Substitutions in a minibinder against a urease accessory protein

The target is a urease accessory protein from Actinomycetes. Its binding site combines several helices with an exposed strand and neighbouring loops.

Target sequence: MHKLFEIVGHRSDDGVHDRLHDLEHRGLVVRLVLPTAELGRRRFRATGSDGQEYGVALDREAVLRDGSVLRLDADGAVVVEVEEPATLTLRATSREGAMQLGWHAGHLHWRVRMEDDLLVVLLDGPAADHLARIRPWLDRGAVEVVE

Starting minibinder, 74 residues: HRTYEFNAFPRSPSSRLTDDQYGLLMQLFQFLVLSAKEEGMSEAEFRRELAELVERFEREHGVDLETDFTYEEN

The predicted pose of the binder on its target:
């Protein structure tokens, strides 16, 4: 099991970008694909894109994000890649409904994006649990699910 | 269509927002997105309005935020 103790840089950093690009052409970059929910963890195990197990144990000040580099050597690199979560798309039927939906999404710490006038929720759990939180607005037609 | 994605975090682990403050912040963001659509706001205008919104929120609530904003037009 490979052990990783620090974030050594980011994919977009000057100098790091070019080194990663070279290693990638040589097939020497391991990707750790993590769901968003695991980015807050500092101690965990993950299977790399090379099929090997990696044990990650970071200092309490470390913050993982998409593109975090956990190893960068002449012979290889390990890079975090955030997996796109499943989504739930919602439409409010009025301006007031849209503002209430925004408030609830923020209050509940949902990750969201707006696509035109649609609220797209990036799910960190079952869609049914998310829908249960807004059931009253669904029931009276203030918000609807877009399929 | 246009995609607006906004995320806000306390700048330090010791600085936290309440759930109601997160709710208010995202409500204000939603209002801005809807206004941008109605007024035909450019990306540059939206980014300036968002920065002012965040700055006012930080001042009024005594918080310090790190923010991410992504805009895409397809």
């Amino acid at each position: 099991m490979h052990k990783l103790f620090e974030i050594v840089g980011h994919r977009s950093d000057d100098g790091v970008h070019d080194r990663l690009h070279d290693l990638e052409h040589r097939g020497l970059v391991v990707r750790l694909v993590l769901p968003t929910a695991e980015l807050g963890r500092r101690r965990f195990r993950a299977t790399g894109s090379d099929g090997q197990e990696y044990g990650v144990a970071l200092d309490r000040e470390a913050v993982l994000r998409d593109g975090s580099v956990l190893r960068l050597d002449a012979d290889g690199a390990v890079v975090v890649e955030v997996e796109e979560p499943a989504t739930l798309t919602l439409r409010a039927t009025s301006r007031e409904g849209a503002m209430q939906l925004g408030w609830h999404a923020g209050h509940l710490h949902w990750r969201v994006r707006m696509e035109d006038d649609l609220l797209v929720v990036l799910l960190d759990g079952p869609a049914a649990d998310h829908l249960a939180r807004i059931r009253p607005w669904l029931d009276r037609g203030a918000v609807e699910v877009v399929e | 269509h246009r995609t607006y994605e906004f995320n806000a975090f306390p700048r330090s682990p010791s600085s936290r927002l309440t759930d109601d403050q997160y709710g208010l912040l995202m409500q204000l963001f939603q209002f801005l997105v809807l206004s941008a659509k109605e007024e035909g706001m450019s990306e540059a205008e939206f980014r300036r309005e968002l920065a002012e919104l965040v700055e006012r929120f930080e001042r009024e609530h005594g918080v310090d935020l790190e923010t991410d904003f992504t805009y895409e037009e397809n």

All structures and binding effects described here are computed predictions, not laboratory measurements. Each variant makes substitutions in the current lead, initially the starting binder, and is compared with it.

Problem: Binder His1 rests against target Asp116, while binder Phe9, on the same strand, has no stable contact. What does H1S/F9Y do?

Solution: Predicted binding is improved, and both substitutions are carried forward. Ser1 only grazes target Asp116, while Tyr9 lies against target His17 and His21. Tyrosine's polar ring may suit these histidines, although neither substitution is tested alone.

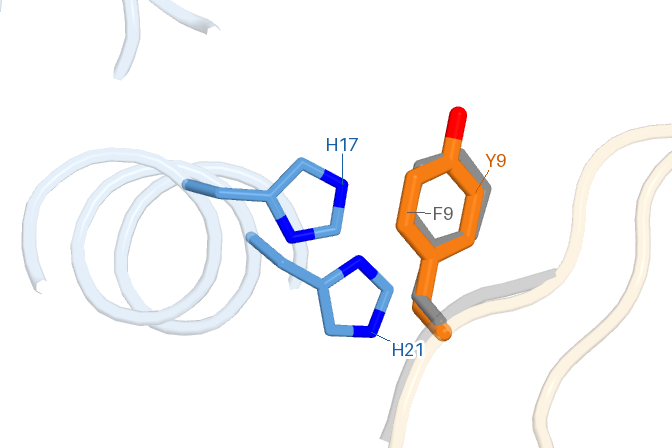
F9Y beside target His17 and His21, with the old side chain gray, the new one orange and target residues blue. Here and below, any dashes link polar atoms that lie close in one sampled model; a bond that most other predictions lack is treated as absent in the text.

Problem: Binder Thr3 touches target Arg113, and Met26, in the binder's first helix, meets target Gly106. How does T3Y/M26Y fare?

Solution: It is a poorer predicted binder. Both contacts persist and Tyr3 adds target Glu115, but binder Gln30 loses its hydrogen bond to the backbone of target Ala98. The added bulk may shift the helix.

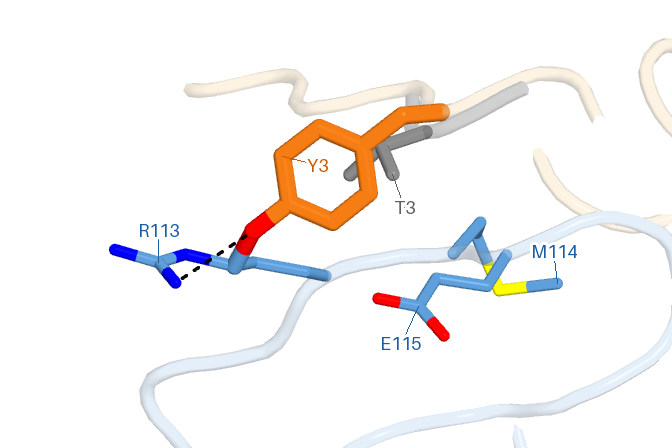
T3Y with target Arg113, Met114 and Glu115.

Problem: Binder Glu5 lies against target Arg113, and binder Phe31 against target Arg95 and Met99. What follows from E5L/F31R?

Solution: Predicted binding is greatly reduced, and the binder cannot be placed reliably. Removing an acid near one target arginine and adding a positive charge near another could both contribute.

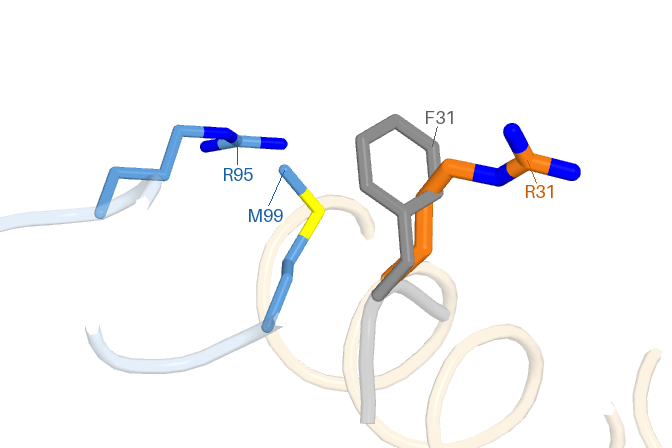
F31R with target Arg95 and Met99.

Problem: Binder Glu5 contacts target Arg113, while binder Phe29 just brushes target Met114. What is the effect of E5Q/F29Y?

Solution: The pair is predicted to weaken binding sharply, leaving no dependable bound arrangement. As in the preceding variant, position 5 loses its negative charge, a possible cause that cannot be separated from the accompanying substitution.

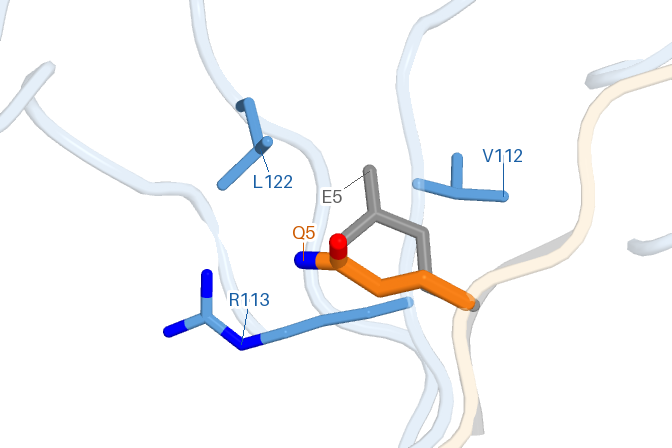
E5Q, overlaid on the earlier pose, with target Val112, Arg113 and Leu122.

Problem: Binder Tyr9 touches target His17 and His21, and binder loop residue Arg16 forms a salt bridge with target Asp18. How does Y9V/R16N compare?

Solution: Predicted binding is reduced. Neither replacement keeps a stable target contact, probably because both are shorter and asparagine lacks the charge for a salt bridge.

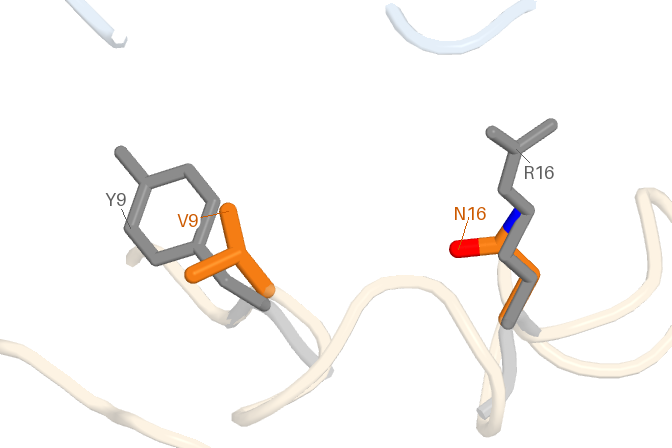
Y9V and R16N, with no target residue near enough to draw.

Problem: Pro10, on the binder's first strand, sits against target Asp18. What happens with P10N?

Solution: This substitution is predicted to weaken binding. Asn10 makes a backbone hydrogen bond with target His21, but binder Pro13 leaves target Asp22. Proline's rigidity may help position the following loop.

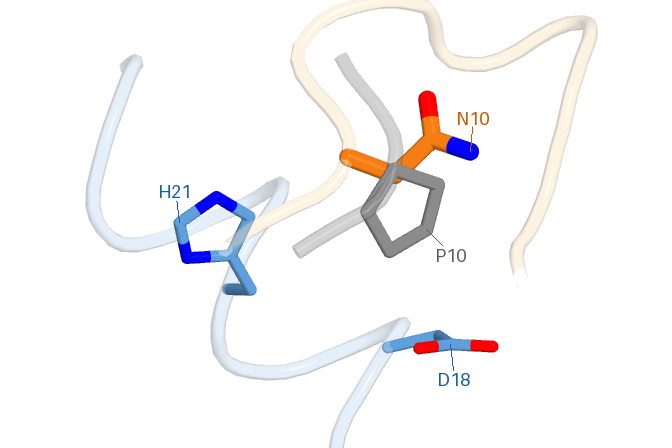
P10N with target Asp18 and His21.

Problem: Binder helix residue Gln27 touches target Met99 and Trp103 and hydrogen-bonds to that methionine's backbone. What does Q27A do?

Solution: It yields a better predicted binder, which becomes the current lead. Ala27 keeps both neighbours without the hydrogen bond, suggesting that a small side chain fits this largely nonpolar patch more comfortably.

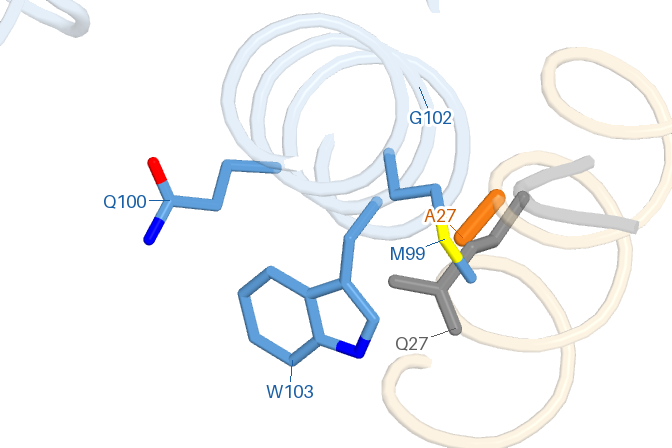
Q27A with target Met99, Gln100, Gly102 and Trp103.

Problem: Binder Tyr9 now touches target His21, and binder loop residue Leu17 has no lasting contact. How does Y9H/L17H fare?

Solution: Predicted binding is much reduced. Neither new histidine engages the target consistently. Lost tyrosine packing may matter, as may an effect of the more polar residue 17 on the binder's own fold.

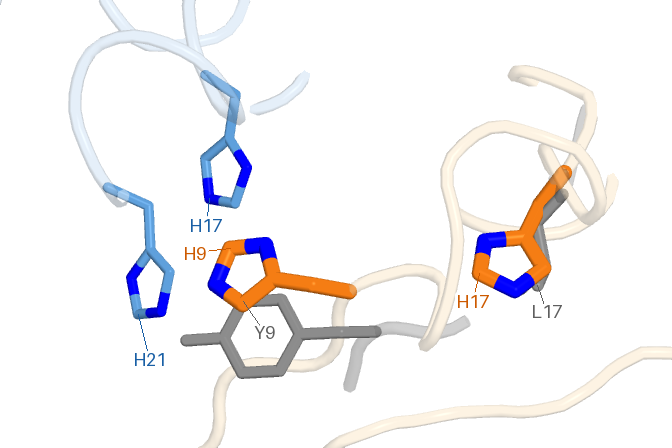
Y9H and L17H with target His17 and His21.

Problem: Binder Phe31 leans on target Arg95 and Met99. What comes of F31L?

Solution: Predicted binding is essentially unchanged, so the current lead stays. Leu31 touches the same pair and adds a backbone hydrogen bond with target Arg95. A hydrophobic side chain seems sufficient here, even without a ring.

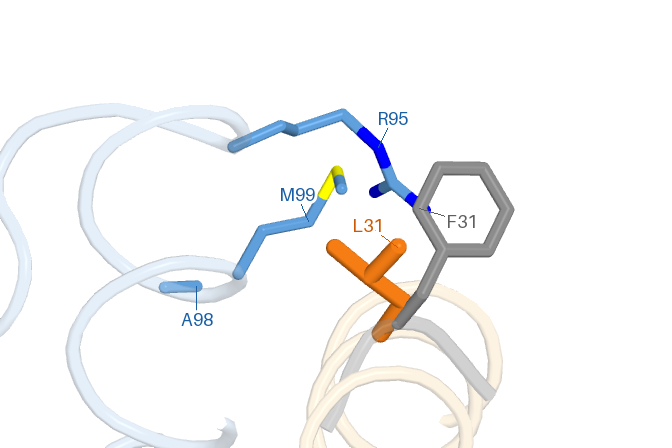
F31L with target Arg95, Ala98 and Met99.

Problem: Binder helix residue Asp19 touches target His107, hydrogen-bonds to target His109 and lies near the like-charged target Asp14. What does D19H change?

Solution: Predicted binding stays about level, and Asp19 is retained. His19 hydrogen-bonds with target Asp14 and His107 but gives up target His109, so gains and losses may cancel.

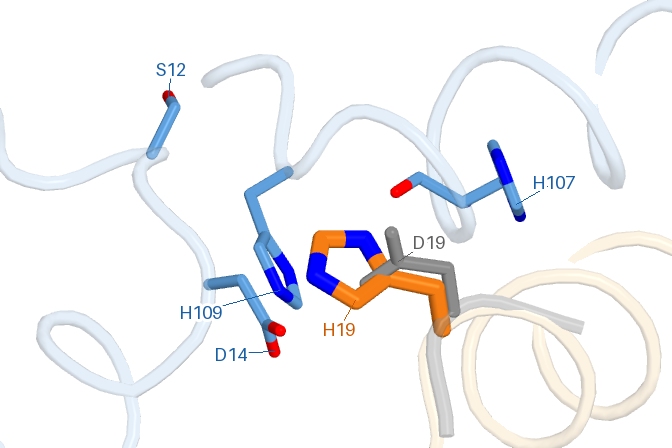
D19H with target Ser12, Asp14, His107 and His109.

Problem: Binder helix residue Leu34 contacts target Arg95 and Asp117. How does L34F compare?

Solution: It is a comparable predicted binder and is not adopted. Phe34 spreads over target Ala92, Thr93, Ser94, Arg95 and Ala98, while binder Val33 loses target Met114. The ring appears to redistribute packing without a net gain.

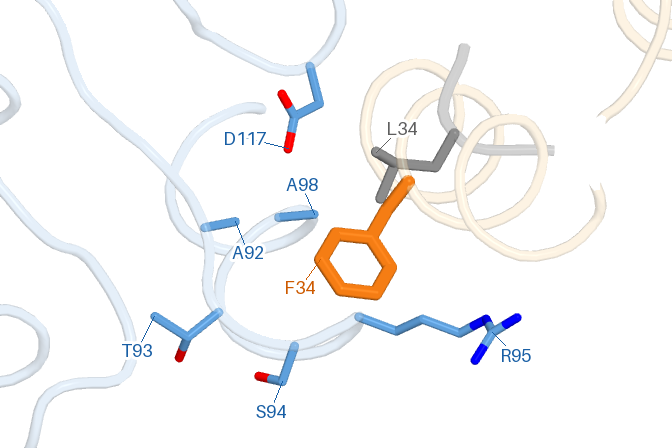
L34F with target Ala92, Thr93, Ser94, Arg95, Ala98 and Asp117.

Problem: Binder strand residue Ala8 has no stable contact, while binder helix residue Glu38 forms a salt bridge with target Arg95. What follows from A8Q/E38L?

Solution: This is a far poorer predicted binder, with an uncertain position on the target. Leucine cannot form the salt bridge, a plausible cause, though Gln8 may contribute.

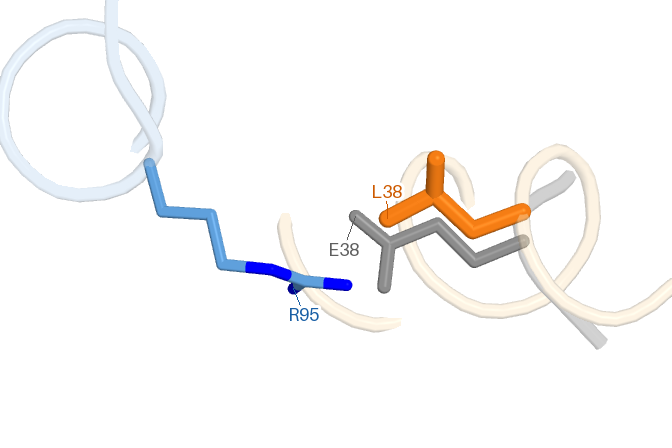
E38L, overlaid on the earlier pose, with target Arg95.

Problem: Binder Glu38 pairs with target Arg95, and Glu66, on the binder's second strand, hydrogen-bonds to target His25. What does E38M/E66Q do?

Solution: Predicted binding is severely reduced, and no reliable complex emerges. This again suggests that the charge at position 38 matters, although neither variant isolates it.

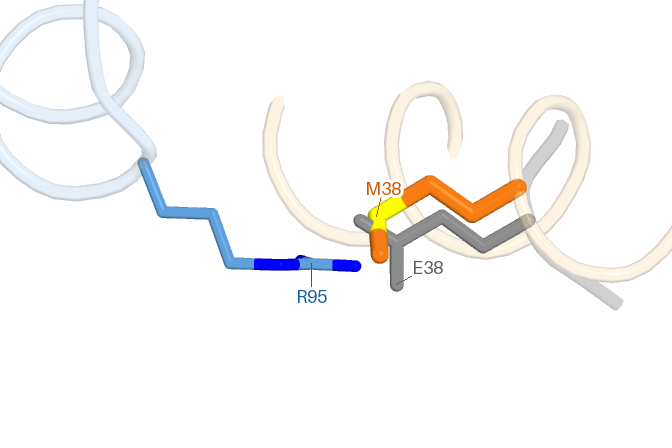
E38M, overlaid on the earlier pose, with target Arg95.

Problem: Binder Ala27 touches target Met99 and Trp103, and binder Gln30, a helical turn away, meets target Gly102 and Met114. How does A27G/Q30F fare?

Solution: The pair is predicted to strengthen binding and gives the new current lead. Phe30 nestles among target Ala92, Ala98, Leu101, Gly102, Met114, Asp117, Leu118 and Leu119, while Gly27 only skims the surface. The ring probably fills a mostly hydrophobic pocket, with glycine perhaps allowing a closer approach, but their separate contributions are unknown.

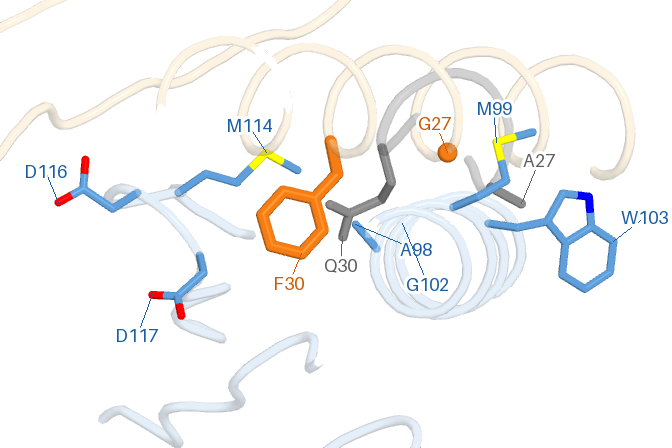
A27G and Q30F with target Ala98, Met99, Gly102, Trp103, Met114, Asp116 and Asp117.

Problem: In this lead, binder Tyr9 has no persistent contact, and binder helix residue Asp20 hydrogen-bonds to target His107. What is the effect of Y9M/D20E?

Solution: Predicted binding is greatly reduced. Met9 also lacks a stable partner, Glu20 merely brushes target Trp103 and His107, and binder Phe30 loses target Asp117 and Leu118. The longer acid may spoil the hydrogen-bond geometry; the contacts do not explain any role of position 9.

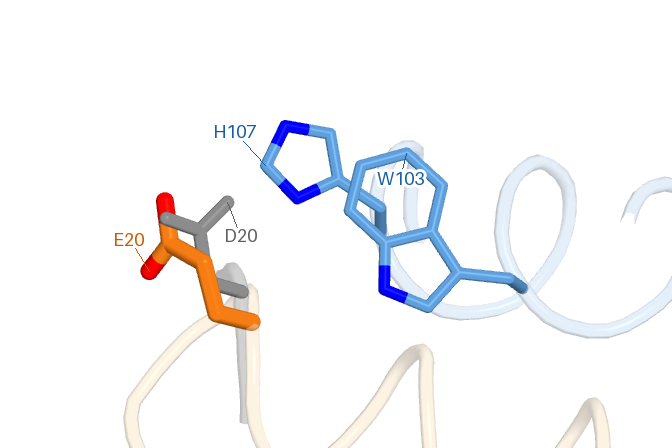
D20E with target Trp103 and His107.

Problem: Binder Tyr4 lies against target Met114 and pairs with it backbone to backbone, while binder Asp20 hydrogen-bonds to target His107. What happens with Y4W/D20G?

Solution: The variant is a poorer predicted binder. Trp4 preserves the strand contacts, Gly20 trades target His107 for a backbone hydrogen bond with target Trp103, and binder Phe30 again loses some packing. Losing aspartate is a likely factor, though tryptophan's bulk cannot be excluded.

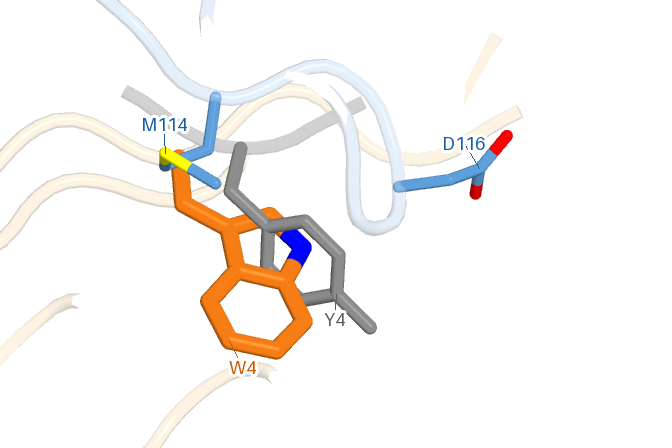
Y4W with target Met114 and Asp116.

The best design overall carries H1S/F9Y/Q27G/Q30F and is a far better predicted binder than the start, with a confidently modelled interface.

Final sequence: SRTYEFNAYPRSPSSRLTDDQYGLLMGLFFFLVLSAKEEGMSEAEFRRELAELVERFEREHGVDLETDFTYEEN

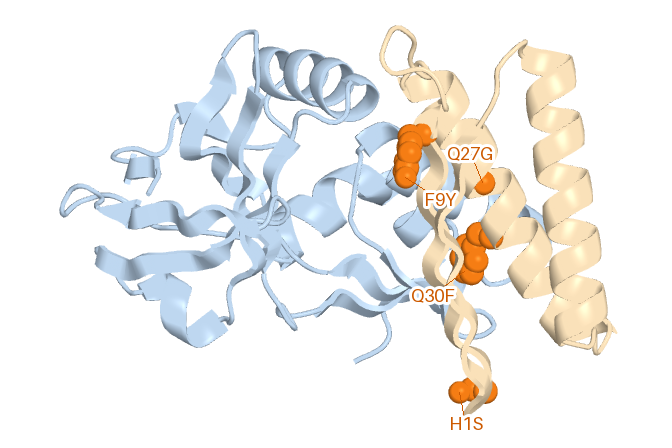
The final complex, with the target pale blue, the binder pale orange and side chains that differ from the start as orange spheres.

Against this target, the predictions favor a binder helix with a hydrophobic centre. It combines Phe30, in the pocket around target Ala98, Leu101 and Met114, with a small residue at binder position 27. Either leucine or phenylalanine serves at binder positions 31 and 34. Alongside, binder Arg2 and Tyr4 pair through their backbones with target Asp116 and Met114.

Around that centre, the predictions favor polar partners: binder Glu38 for target Arg95, binder Asp20 for target His107, binder Glu5 near target Arg113, and binder Arg16 near target Asp18 or Asp22. These preferences are inferred from paired substitutions, as is that for binder Tyr9, which has no stable contact in the final model. Binder position 19 accepts aspartate or histidine. The changes to avoid are removing those polar partners, replacing binder Pro10 with asparagine and, less certainly, placing tyrosines at binder positions 3 and 26 together or arginine at 31.